Q: The target is a UTRA domain-containing protein from an unclassified Streptosporangium.

Target sequence: MSKILAYRDRIQMAGHTAELVTSSCDTVPSPPAAAEALGLPARSPVWQVTRIFSVDDVRAAYMRDYVPLKIGANEIDPSPMLGIDTDLFMFLDRVVLRPAAQVITDLEAVLASDQGADALRVPVGYPLARTLQTVFGHGDVPLVYGVALHRTDIVRIRITR

Starting minibinder: GESFEEALAKMMLFDALNAAEAGKDDVKVEISIKSNKDAAKELAKEIKKVVKKAFKNNDNVELTIDDED

Computed backbone of the complex, before any changes:
């Protein structure tokens, strides 16, 4: 039986160690893409959950998840997502009676901009994988819009014998 | 066992994978891979290969790969 796995669990199953280097949760005016994906008026206040994960002490993923302040009657506090053991869907299962029904993901190779380069400690122009994800609940209700940058070359270190 | 490349692909598509595994009957996952003609074309090819391998056994995942070269 498959189960929902946190980021650390998946990395550990592959024989590596993950750490949550930075996490924060802020209310921000929605970026245009997030407002569009979430079906909100431009610049509506939303939660921005920011997480940076390292794998074997190398910063590997820079995630920003945009969450509405309310989903139906439920006011959302995404602070539980700030733990390394908490997954977005474990969180949604606890706070929304009708969890995810659809995920739409765009994946593209991009070059690191200043913000991504700083977050991942790579040079500007470094090749990264970017995901743009929208999670829908039942009834086509948008739940989360995520923007993430990933390194794809992380475990290049060889141990000399 | 799962290769590290497969695990990494699943980390890049973490939310999509968790949605597919959440124990809901009809979670639909749509993944679109786009090429950037001026960006790391070799990385884009590698992403396509890894994602295809990672999701080859998921009947509820619709994968679309755009090639603008």
């Amino acid at each position: 039986m498959s189960k929902i796995l946190a980021y650390r669990d998946r990395i550990q199953m592959a024989g590596h160690t993950a750490e949550l280097v930075t996490s924060s949760c802020d209310t921000v005016p929605s970026p245009p893409a997030a407002a569009e994906a979430l079906g909100l008026p431009a610049r509506s206040p939303v939660w921005q959950v920011t997480r940076i994960f390292s794998v074997d002490d190398v910063r590997a993923a820079y995630m920003r998840d945009y969450v509405p302040l309310k989903i139906g009657a439920n006011e959302i506090d995404p602070s539980p997502m700030l733990g390394i053991d908490t997954d977005l869907f474990m969180f949604l299962d606890r706070v929304v009676l009708r969890p995810a029904a659809q995920v739409i993901t765009d994946l593209e190779a991009v070059l690191a901009s200043d913000q991504g380069a700083d977050a991942l400690r790579v040079p500007v122009g470094y090749p990264l994988a970017r995901t743009l994800q929208t999670v829908f609940g039942h009834g086509d209700v948008p739940l989360v819009y995520g923007v993430a940058l990933h390194r794809t070359d992380i475990v290049r270190i060889r141990i000399t014998r | 066992g799962e290769s590290f490349e497969e695990a990494l692909a699943k980390m890049m598509l973490f939310d999509a994978l968790n949605a597919a595994e959440a124990g809901k009957d009809d979670v639909k996952v749509e993944i679109s891979i786009k090429s950037n003609k001026d960006a790391a074309k070799e990385l884009a090819k590698e992403i396509k290969k890894v994602v295809k391998k990672a999701f080859k056994n998921n009947d509820n995942v619709e994968l679309t790969i755009d090639d603008e070269d």

A: All structures and binding changes here are computed predictions, unconfirmed by measurement.

Q: Would the binder mutations M12A/F14Y/N18Y strengthen its grip on the target?

A: No, the predicted grip weakens, and no reliable pose emerges. Originally, M12 packs against target H150, F14 against target L5, A6, Y7 and R10, and N18 hydrogen-bonds to target R10, D87 and the L5 backbone. Tyrosine may not fit that polar network, though no mutation is isolated. The starting design remains the incumbent.

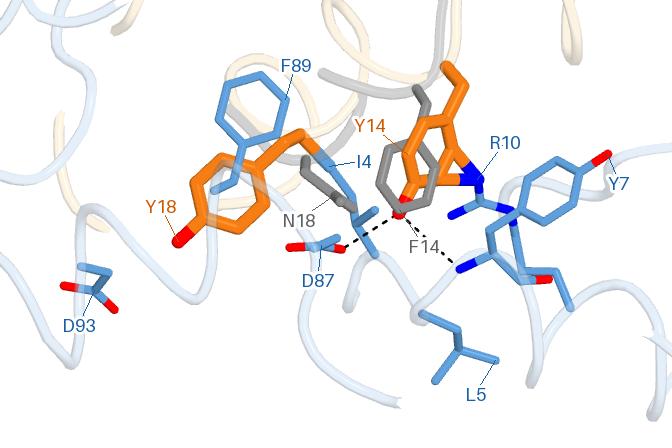
F14Y and N18Y near target L5, Y7, R10 and D87, with old side chains gray, new ones orange and target residues blue. The close-ups each come from a single predicted structure, whose polar contacts are dashed; some don't hold up in repeat predictions, and the text doesn't count them.

Q: Estimate whether D15M/N18V/I33L improves, impairs or maintains binding.

A: It likely impairs it, leaving no dependable pose, and is dropped. Methionine and valine cannot reproduce the side-chain hydrogen bonds of N18, or of D15 to target Q133, which may outweigh removing D15's charge near target D65 and D87. I33L also alters a contact with target L107.

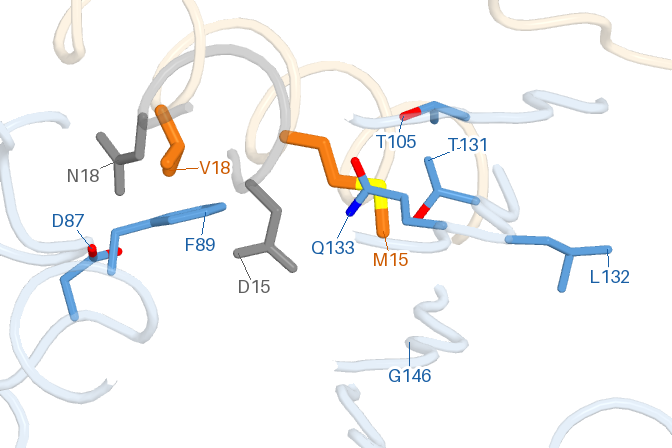
N18V and D15M overlaid on the earlier pose, near target D87, F89 and Q133.

Q: Does L8F/I31H disrupt association?

A: Yes, association is predicted to suffer, and the incumbent stays. L8 rests against target T152, while I31 grazes target T105. The rings may fit poorly, but the variant's placement is too uncertain to tell.

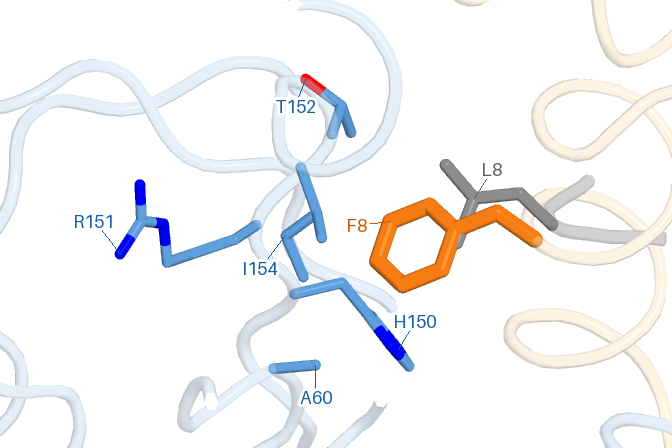
L8F near target H150, T152 and I154.

Q: Would M11A strengthen the grip?

A: Yes, predicted binding strengthens, making this the incumbent. Alanine keeps methionine's contacts with target Y7 and I11. Its smaller size may let the first helix settle differently: binder M12 gains target L107, and D15 moves away from the like-charged target D65.

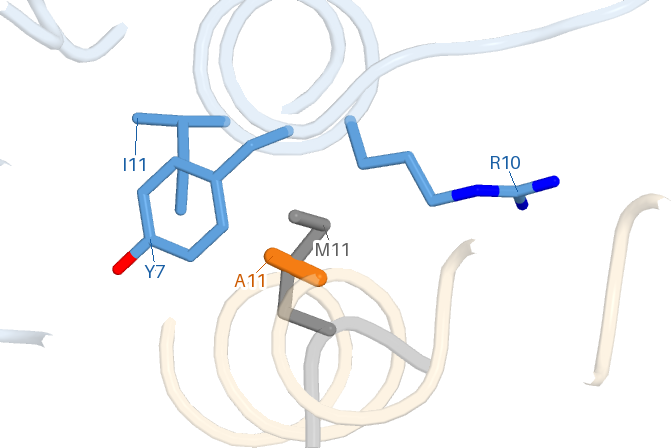
M11A beside target Y7, R10 and I11.

Q: How would you estimate the effect of E30K/I47L?

A: It likely improves binding and is kept, though unchanged contacts leave the gain unexplained. Strand residue 30 still pairs through its backbone with target V103 and T105 and packs against I104. Residue 47, in the second helix, still meets target L107, A109 and A129.

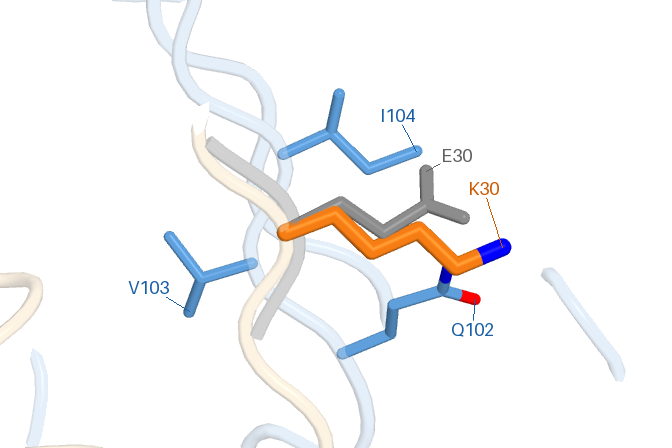
E30K beside target Q102, V103 and I104.

Q: Does L13G/V29I/K30E disrupt association?

A: Yes, severely in the prediction, with no trustworthy pose, so it is discarded. L13 and V29 only brush the target, and K30E restores the original glutamate in the paired strand. Glycine may destabilize the first helix, but its share is unknown.

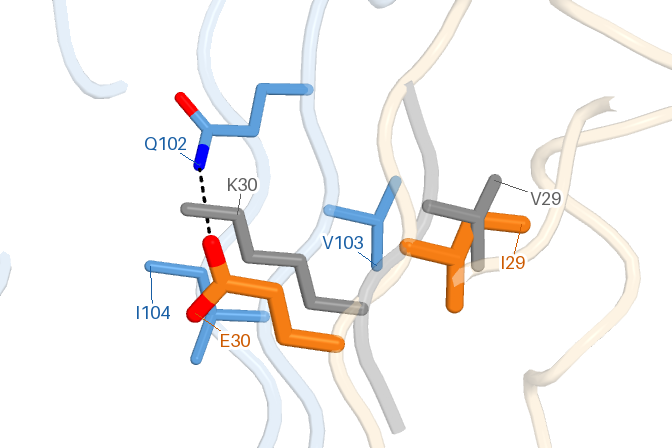
K30E and V29I near target Q102, V103 and I104.

Q: Would A11K/D26T/L47S tighten the grip?

A: No, the modelled grip is far weaker, the pose is uncertain and the incumbent stands. Lysine may crowd target Y7 and I11, where alanine fits, and serine gives up leucine's hydrophobic bulk against target L107, A109 and A129. Loop residue D26 had little contact to lose.

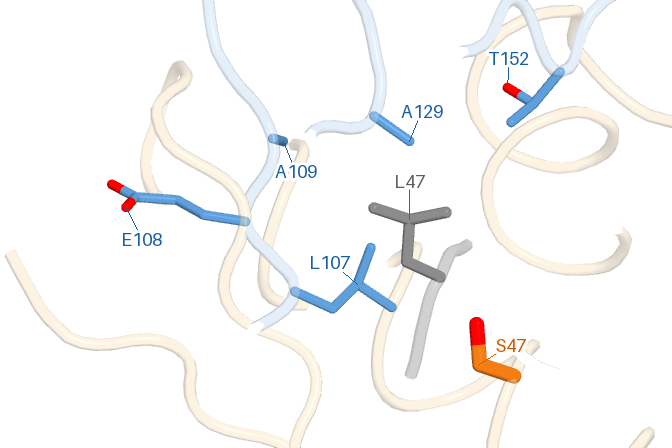
L47S overlaid on the earlier pose, near target L107, A109 and A129.

Q: Estimate what F4L/K34R/K45D does to binding.

A: It likely maintains it and is not adopted. Leucine keeps F4's contacts with target H16 and I154 but loses I11, V55 and V155, while binder L8 picks up target V55, perhaps compensating. R34 keeps lysine's contacts, and residue 45 makes no lasting contact either way.

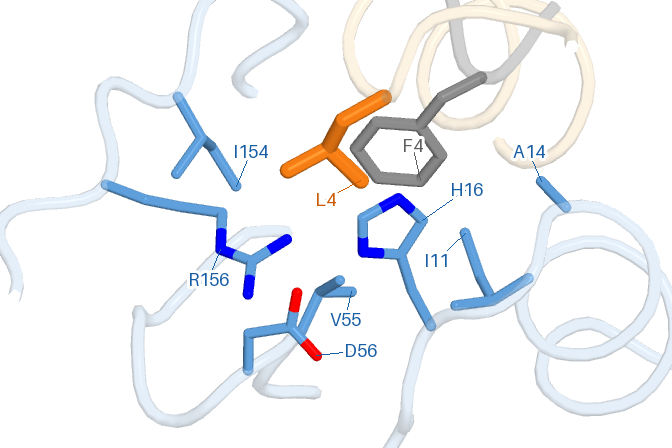
F4L near target I11, H16, V55 and I154.

Q: Does L13Q/E21S/V29A disrupt association?

A: Yes, predicted association weakens, so the incumbent stays. Serine loses E21's salt bridge to target R10, a plausible cost. Q13 gives up leucine's light contacts, A29 still grazes target V103, and binder F14 loses its packing against target A6, Y7 and M63.

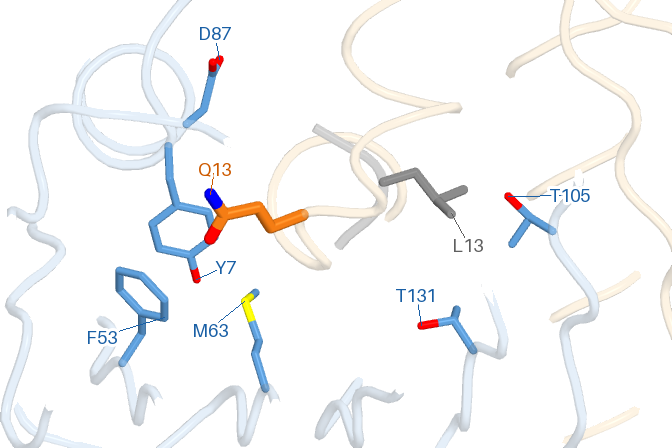
L13Q near target T105 and T131.

Q: Would M12T/I33Y/L43M strengthen the grip?

A: No, the computed grip weakens greatly, and the variant is dropped. T12 keeps target H150 but loses L107, M43 loses target T152, and Y33 still meets target L107. Poorer packing around the larger tyrosine is one possible reason.

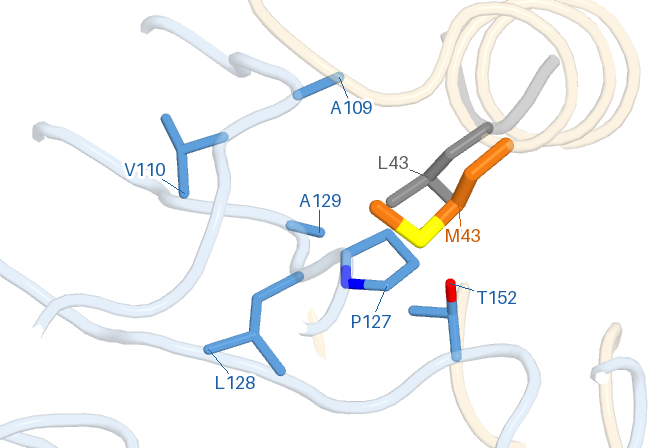
L43M near target A109, P127, L128 and T152.

Q: What is your estimate for A7S/K10R/S32P?

A: It likely impairs binding severely, gives no credible pose and is discarded. Binder A7 and K10 make only glancing contacts, but S32 pairs through its backbone with target T105 and L107. Proline lacks an amide hydrogen and distorts strands, making it the main suspect.

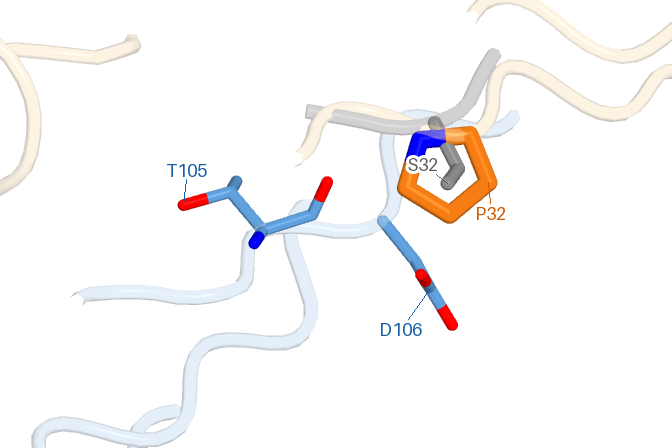
S32P beside target T105 and D106.

Q: Does F14S/A16P/K34R disrupt association?

A: No, association is predicted to improve, giving a new incumbent. S14 trades phenylalanine's packing against target A6, Y7 and M63 for a hydrogen bond to target R10. P16 packs against target V103, which alanine only brushed, and R34 adds a salt bridge to target D106. These polar pairings may help, although K34R also appears in the earlier neutral trial, without that bridge.

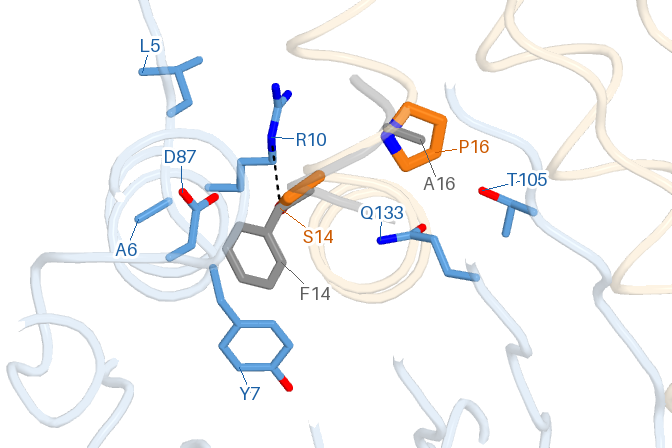
F14S and A16P near target Y7, R10 and T105.

Q: Would E5R/I33V strengthen the grip?

A: Yes, predicted binding strengthens, and both carry forward. E5 grazed only target T152, whereas arginine reaches lightly along T152 to V155, where its charge may suit target D153. V33 sits more firmly against target L107 than isoleucine did.

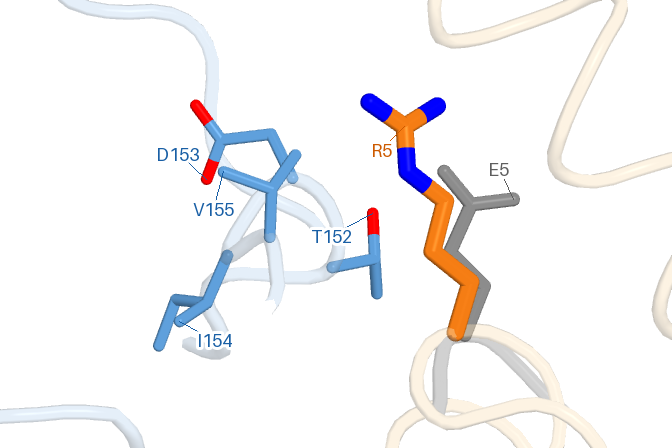
E5R near target T152, D153, I154 and V155.

Q: Estimate whether M12A/S32T/A40D improves, impairs or maintains binding.

A: It likely impairs it greatly, so the incumbent stays. A12 keeps target H150 but loses L107 and T152, possibly leaving a gap in this design. T32 preserves the strand pairing, and loop residue 40 shifts from target A109 to P127.

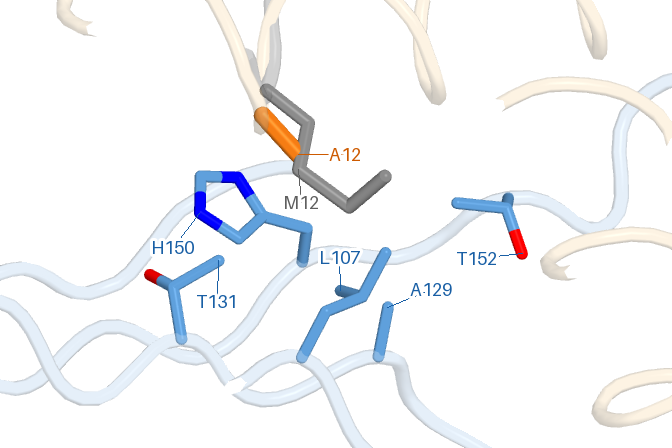
M12A near target L107, H150 and T152.

Q: Does S32T/A40D/V51T disrupt association?

A: No, modelled association improves, and this becomes the incumbent. T32 and D40 behave as in the previous trial, while residue 51 still only skims target L107. Binder N36 gains a hydrogen bond to target E108. The contrast suggests M12A was costly there, although V51T also differs.

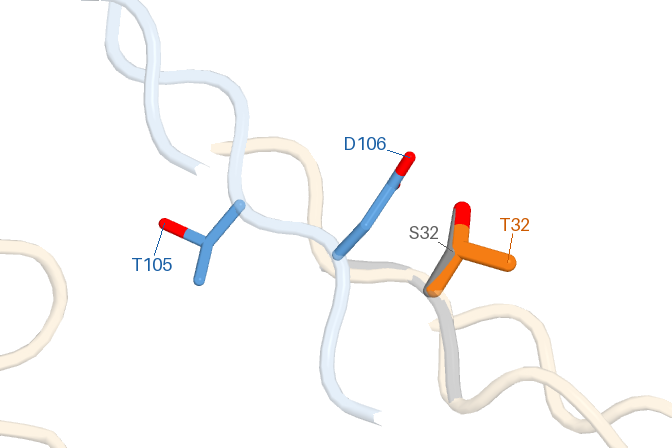
S32T beside target T105 and D106.

Q: Would A9I/M12A/N36Y strengthen the grip?

A: Yes, predicted binding strengthens, and all three are kept. A12 again loses target L107 and T152, but I9 now packs against T152, which A9 did not steadily reach, and binder R5 gains hydrogen bonds to it. These may compensate for the missing methionine. Y36 keeps asparagine's hydrogen bond to target E108 but loses the one to the A109 backbone.

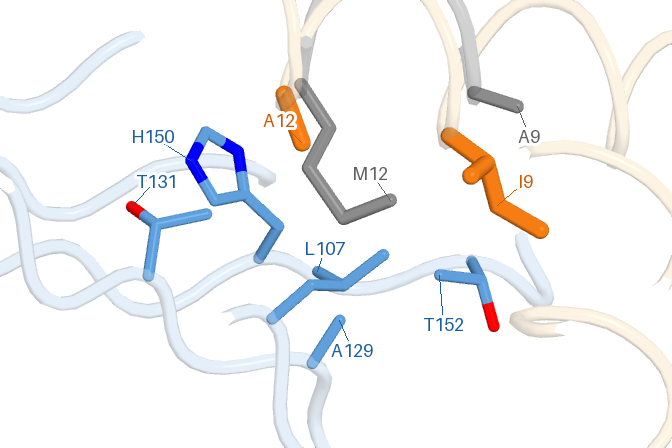
M12A and A9I near target L107, H150 and T152.

Q: And your estimate for F4H/I31K?

A: It likely impairs binding severely, with no convincing pose, and is dropped. Histidine is more polar than F4, which packs against target H16, V55 and I154. I31 only grazes target T105, but a lysine there might unsettle the binder's own fold.

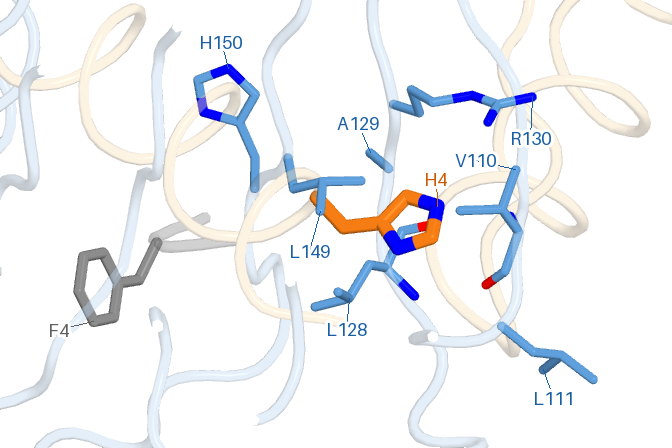
F4H overlaid on the earlier pose, with target V110, L111, L128 and A129 drawn.

Q: Which design is best overall?

A: The incumbent from the A9I/M12A/N36Y trial, which has a confidently modelled interface and is predicted to bind far better than the start.

Final sequence: GESFREALIKAALSDPLNAAEAGKDDVKVKITVRSYKDADKELAKELKKVTKKAFKNNDNVELTIDDED

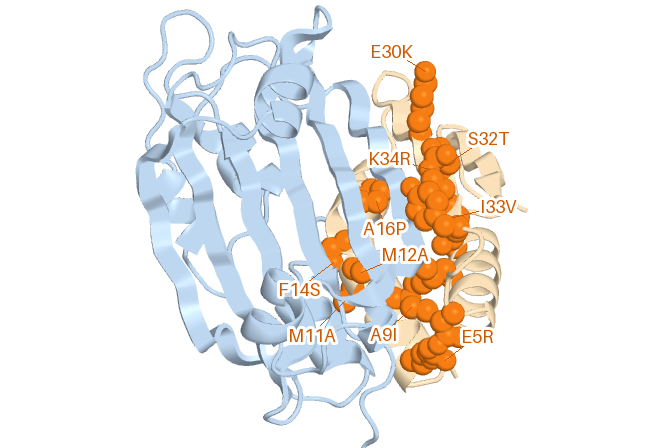
The final complex, with the target pale blue, the binder pale orange and side chains that differ from the start as orange spheres.

Q: What does this target want from a binder?

A: The predictions favor a strand whose residues 28, 30, 32 and 34 pair through their backbones with the target's A101 to A109 stretch, with arginine at 34 beside target D106. They also favor leucines at binder positions 43 and 47 against the hydrophobic patch around target A109.

In the first helix, they favor a hydrophobic residue at 4 against target H16 and I154, alanine at 11 against target Y7 and I11, and R5, L8 and I9 around target T152. Binder S14, D15 and N18 supply hydrogen bonds to target R10, Q133 and D87.

They argue against proline in the paired strand, long side chains at 11, polar ones at 4 or 47, replacing N18, and shrinking residue 12 without compensating contacts. Only M11A is tested alone, so the other preferences are inferences from combinations.